# Designing a minibinder against a type III secretion co-chaperone

The target was an EscE/YscE/SsaE family type III secretion system needle protein co-chaperone from Vibrionaceae.

Target sequence: MTNLEKLLQSESGQEHKEAVLLKFKQAQSTVKRQLDLGCSPREYQSLLEQHKAYQAALAVIETIKYNK

Starting binder sequence: NKEKELIKIFFKLFKNLLDIVKKEKKKKDTDDEEIKMIKDILKILAELAIFLIRRVPKDDDDDDEYDEIIEMAEEIAKL

The two are predicted to dock like this:
Amino acid sequence: MTNLEKLLQSESGQEHKEAVLLKFKQAQSTVKRQLDLGCSPREYQSLLEQHKAYQAALAVIETIKYNK
Amino acid sequence: NKEKELIKIFFKLFKNLLDIVKKEKKKKDTDDEEIKMIKDILKILAELAIFLIRRVPKDDDDDDEYDEIIEMAEEIAKL
């Protein structure tokens, strides 16, 4: 069992889930801002991959069953 | 298949974020809160990757590659 699973299954699991979601949303917003400001083609591709990864992480976190 | 694609996407993000942390440590006058946020994301992402790998049906071709990812993720998650 991972440390994340232990935290999400604890009595405060919903609070931990929301804290994790907020952290990923903040990181995604930073990446989106960098994309909007413009960057080189290499930077653009890297930022798109990060944005896609953060979006995927958010979706996975929503699927984790942490409360009964 | 879709879960395998997610694992690959997470592993690429691992490498990108780890590289950022290494570069920011060299600068020394970097914003410590930004580095802390990146480290927190690395730890959570590492645990998400382990979670996904354990739930994906394993093929013979995938075992070695996933073992390396799991080992890296477990070390990062302990940070």
């Amino acid at each position: 069992m991972t440390n994340l699973e232990k935290l999400l299954q604890s009595e405060s699991g919903q609070e931990h889930k929301e804290a994790v979601l907020l952290k990923f949303k903040q990181a995604q917003s930073t990446v989106k801002r960098q994309l909007d400001l413009g960057c080189s083609p290499r930077e653009y591709q890297s930022l798109l991959e990060q944005h896609k990864a953060y979006q995927a992480a958010l979706a996975v976190i929503e699927t984790i069953k942490y409360n009964k | 298949n879709k879960e395998k694609e997610l694992i690959k996407i997470f592993f690429k993000l691992f490498k990108n974020l780890l590289d950022i942390v290494k570069k920011e440590k060299k600068k020394k006058d970097t914003d410590d809160e930004e580095i802390k946020m990146i480290k927190d994301i690395l730890k959570i992402l590492a645990e998400l990757a382990i979670f996904l790998i354990r739930r994906v049906p394993k093929d013979d071709d995938d075992d070695d590659e996933y073992d390396e990812i799991i080992e890296m993720a477990e070390e990062i998650a302990k940070l």

All structures and binding changes described here were predicted by computation, not measured.

1. The binder swaps I9E, N16H and I20M together scored below the starting design, which remained the current lead. On the first helix, I9 had rested against target A53, while N16 and I20 grazed the area around target Q50. The variant could not be placed reliably, so contacts could not explain the decline.

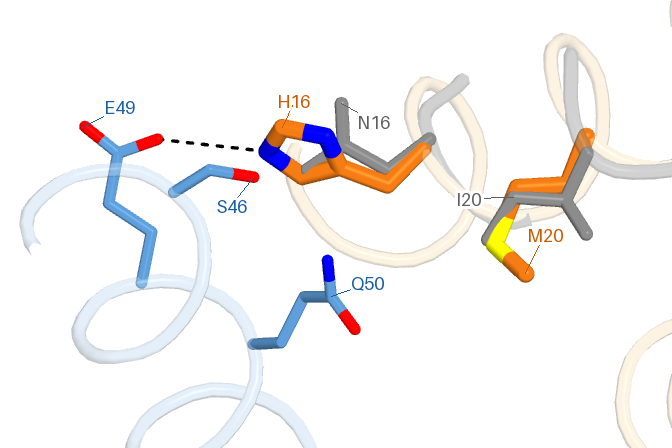
N16H and I20M near target S46, E49 and Q50, with old side chains gray, new ones orange and target residues blue. The close-ups each come from a single predicted structure, whose polar contacts are dashed; the text follows the consensus of the predictions, so the two can differ.

2. L13K, L48Y and F51I came out ahead in the prediction and were kept. The binder shifted: Y48 exchanged target A57 for L8, I51 met target L4, E5 and Y66, and the first helix reached target T63 and I64. This new packing may have outweighed placing K13 near the like charge of target K52.

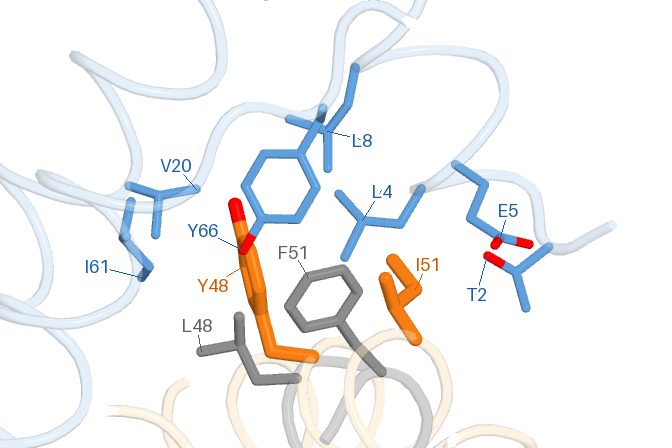
L48Y and F51I among target L4, E5, L8, I61 and Y66.

3. The predicted effect of I9P, K28Q and I41V was negative, and they were dropped. The shorter V41 held target F24 and Y54 but lost target K23 and A27. Proline may also have disturbed the first helix, whereas loop position 28 made no lasting contact in either form.

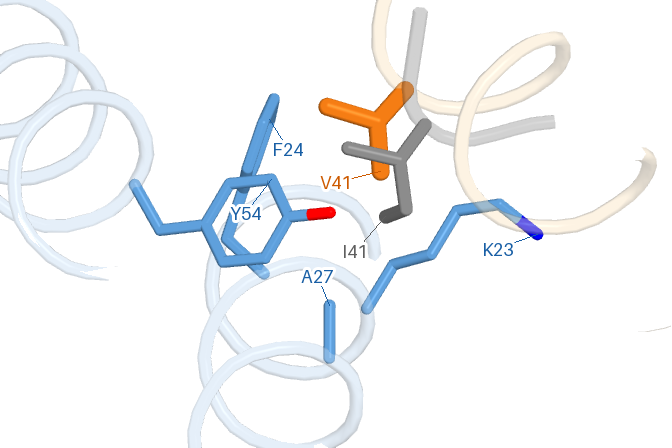
I41V beside target K23, F24, A27 and Y54.

4. With N16I, E47D and Y48L, the modelled interaction got stronger, and this became the current lead. I16 settled against target E49, while the shorter acid D47 met target T2 and hydrogen-bonded to the backbone of target L4. The restored L48 lay against hydrophobic target L4, A57 and V60. Any of the three could have contributed.

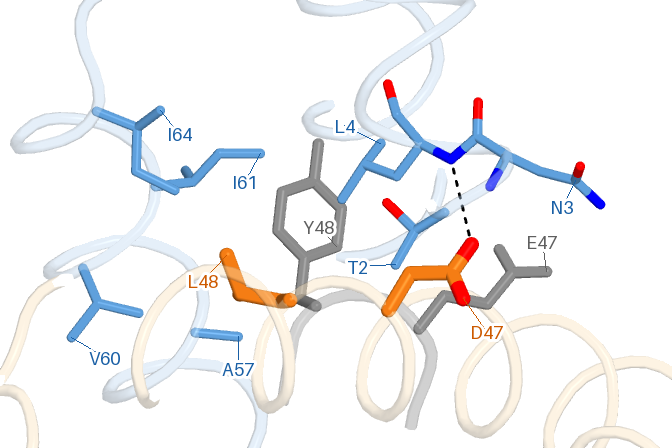
Y48L and E47D near target T2, L4, A57 and V60.

5. E3F, K23V and D40A scored below the current lead and were discarded. F3 touched target T63 just as glutamate had, and the other two positions made no consistent contact. Binder I51 and L52 both lost target I64, suggesting an indirect cost.

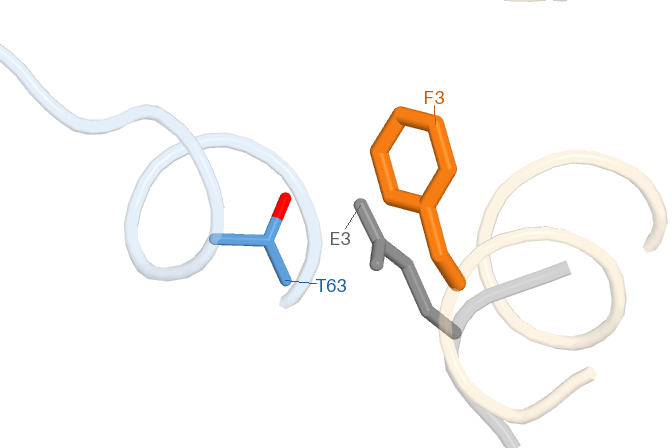
E3F beside target T63.

6. L6N, F10Y and I51K came out far behind in the prediction and were rejected. F10 had covered target A56, A57 and V60, and I51 had met target L4, E5 and I64. All three swaps added polarity facing a largely nonpolar surface, a plausible cause, although the variant had no trustworthy placement to inspect.

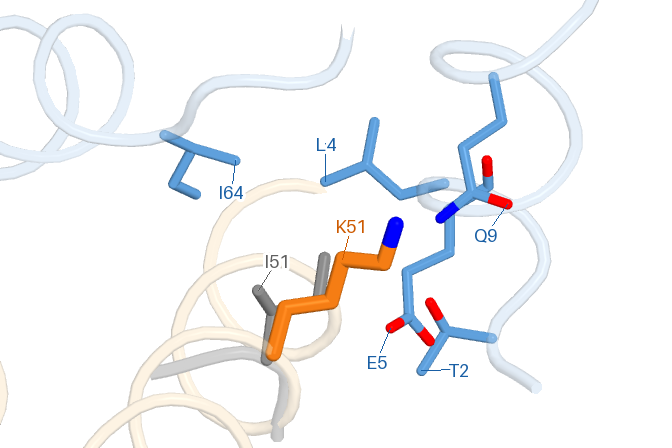
I51K, with the variant laid onto the earlier design's pose, near target L4, E5 and I64.

7. I9A alone made the modelled interaction weaker, so isoleucine stayed. I9 had only brushed target A56, yet shortening it also separated binder E3 from target T63, and binder I51 and L52 from target I64. Its bulk may have steadied this particular arrangement.

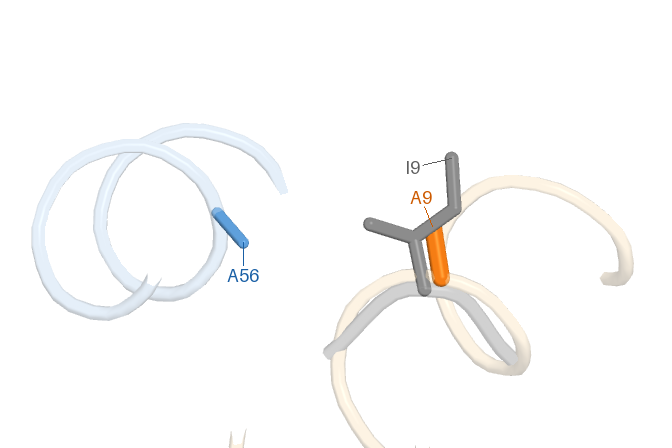
I9A beside target A56.

8. I20R and D60G had a negative predicted effect and were not kept. I20 had leaned on target S46 and E49, whereas R20 only skimmed target Q34, S46, L47 and Q50. Position 60 lay off the interface, but glycine could have loosened the third helix, leaving the cause unresolved.

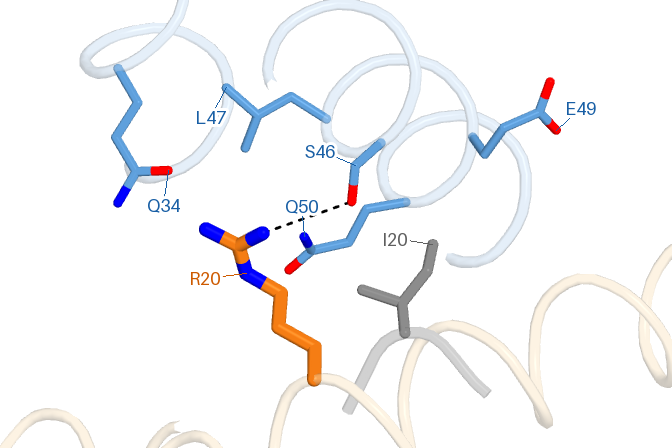
I20R among target Q34, S46, L47, E49 and Q50.

9. E34K and R54H scored below the current lead and were set aside. E34 had hydrogen-bonded to target Q34, and R54 had formed a salt bridge with target E5; neither replacement preserved its bond. Histidine, being shorter and mostly uncharged, was probably a poor partner for that glutamate. Binder D47 also lost its hydrogen bond.

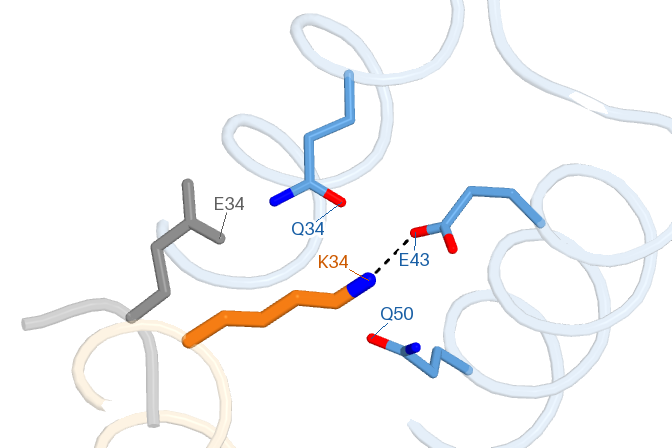
E34K near target Q34, E43 and Q50.

10. With L6N, F10I and D64P, the modelled interaction got much weaker, and the current lead stood. Neither N6 nor I10 stayed in contact, so the aromatic packing against target A56, A57 and V60 vanished. That loss was a likely cause, though proline in the third helix might have added to it.

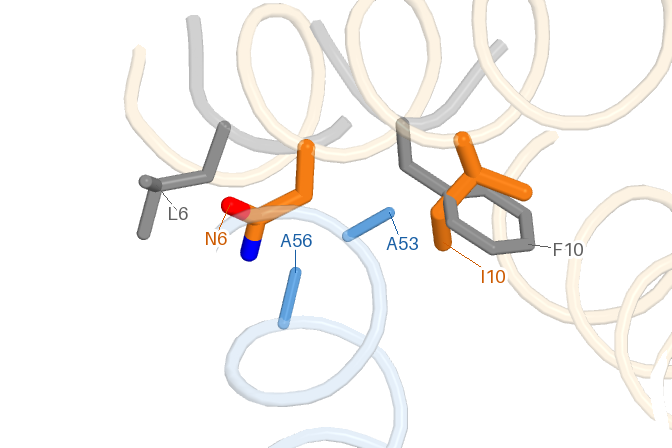
F10I and L6N near target A53 and A56, with the old binder laid onto the new pose.

11. K13A, M37S and I44L scored above the current lead and were carried forward. A13 removed the positive charge near target K52, and its small size perhaps let binder I9 and F10 close onto target A53. L44 reached target V20 as well as F24, extending the hydrophobic contact, while S37 gave up target T30.

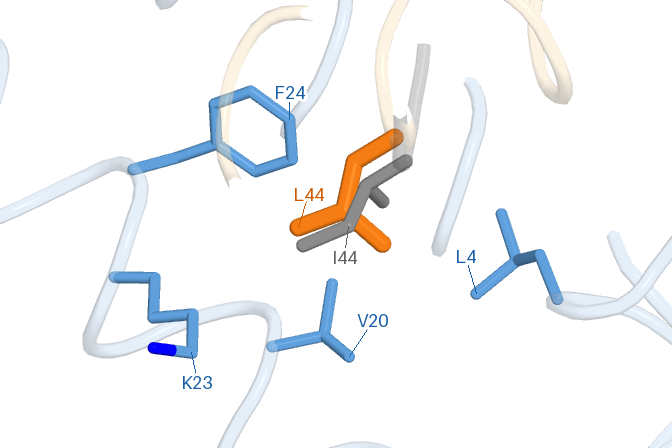
I44L among target L4, V20, K23 and F24.

12. The predicted effect of L44M, I50F and I51M was strongly negative, and none was retained. Every swapped position kept its partners, and M44 even added target K23. The contacts did not explain the drop.

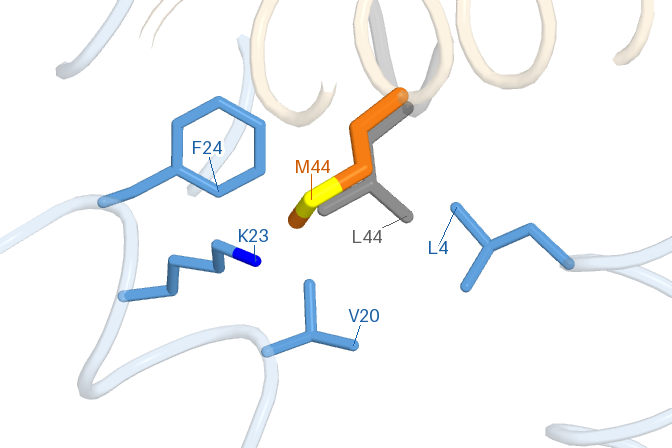
L44M among target L4, V20, K23 and F24.

13. L6Y came out ahead in the prediction and joined the current lead. Leucine had scarcely reached target A56 and V60, whereas tyrosine packed against both. As the only swap, it accounted for the gain, probably because its broad ring covered these small nonpolar side chains more fully.

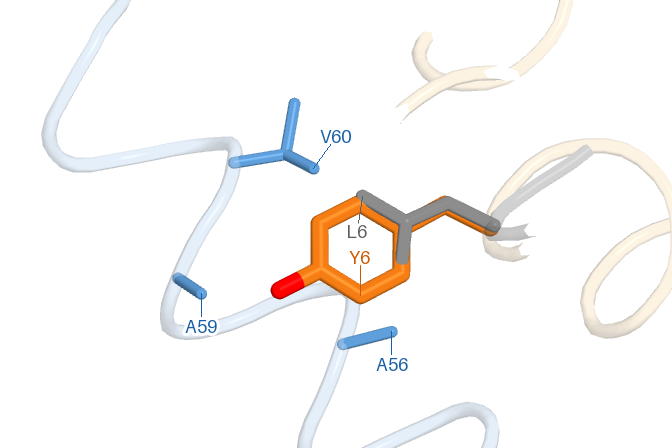
L6Y near target A56, A59 and V60.

14. F10L, I41V and L52M scored far below the current lead and were dropped. L10 kept target A53 but lost target A56 and A57, and V41 again lost target K23 and A27. M52 still met target V60. Trimming two hydrophobic side chains at once probably left the interface underfilled.

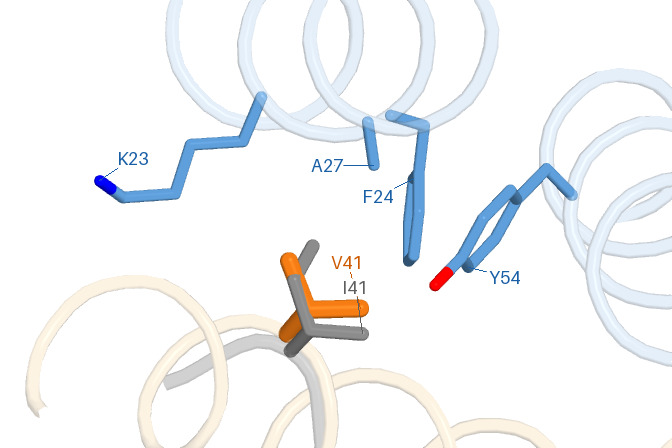
I41V with target K23, F24, A27 and Y54.

15. L45N weakened the modelled interaction, so leucine stayed. Both residues lay against target F24, but a polar amide presumably paid a price for leaving water to sit beside a nonpolar ring.

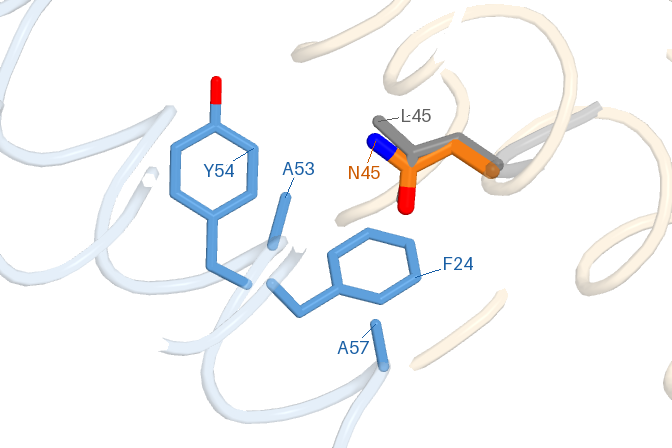
L45N near target F24, A53, Y54 and A57.

16. I9A, K39L and D64P scored about level with the current lead and were not adopted. A9 only grazed target K52 and A53, where I9 had packed, and positions 39 and 64 stayed out of contact. Binder Y6 gained target A59, perhaps offsetting a swap that had been costly in trial 7.

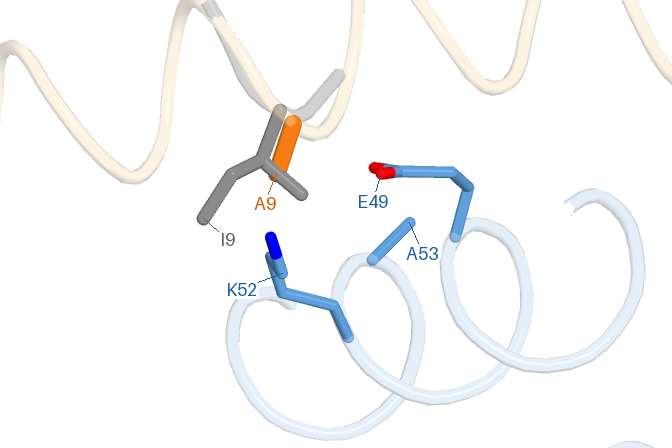
I9A near target E49, K52 and A53.

17. I20R and K22E had a positive predicted effect and were kept. R20 hydrogen-bonded to target Q50, which isoleucine had merely brushed, while position 22 made no persistent contact. I20R had come out behind in trial 8, with a different companion swap and an earlier lead, so its value may have depended on context.

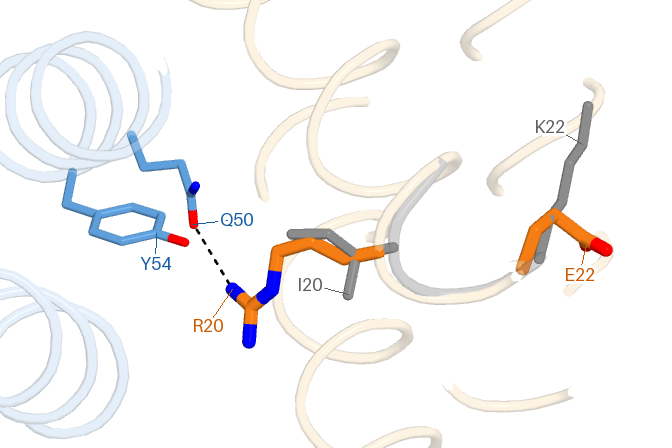
I20R and K22E with target Q50 and Y54.

The design from trial 17 was the best overall, scoring far above the start with a confidently predicted interface. It carried L6Y, L13A, N16I, I20R, K22E, M37S, I44L, E47D and F51I.

Final binder sequence: NKEKEYIKIFFKAFKILLDRVEKEKKKKDTDDEEIKSIKDILKLLADLAIILIRRVPKDDDDDDEYDEIIEMAEEIAKL

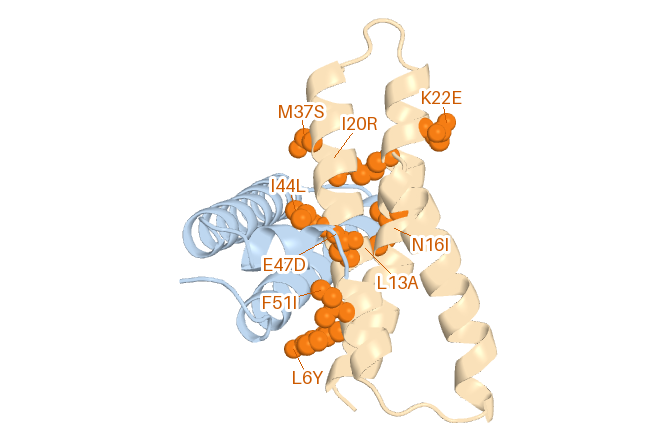
The whole final complex, with the target pale blue, the binder pale orange and side chains that differ from the start as orange spheres.

The predictions favored a hydrophobic face spread across two binder helices. On the first, this meant aromatic rings at 6 and 10 over target A53, A56, A57 and V60, accompanied by isoleucine at 9 and 16 and a small residue at 13. On the second, it meant isoleucine at 41 and leucine at 44, 45 and 48 around target F24, with L48 also reaching target L4 and I61.

Around that face, the favored design had matched polar partners: binder R20 with target Q50, binder D40 with target K23, binder D47 with the backbone of target L4, and binder R54 with target E5. Most of these preferences came from grouped swaps and were less certain than the gain from tyrosine at 6.

The predictions disfavored asparagine at binder position 45, along with combinations that shrank 10 or 41, put asparagine at 6, removed the polar bonds at 34 and 54, or paired methionines at 44 and 51 with phenylalanine at 50.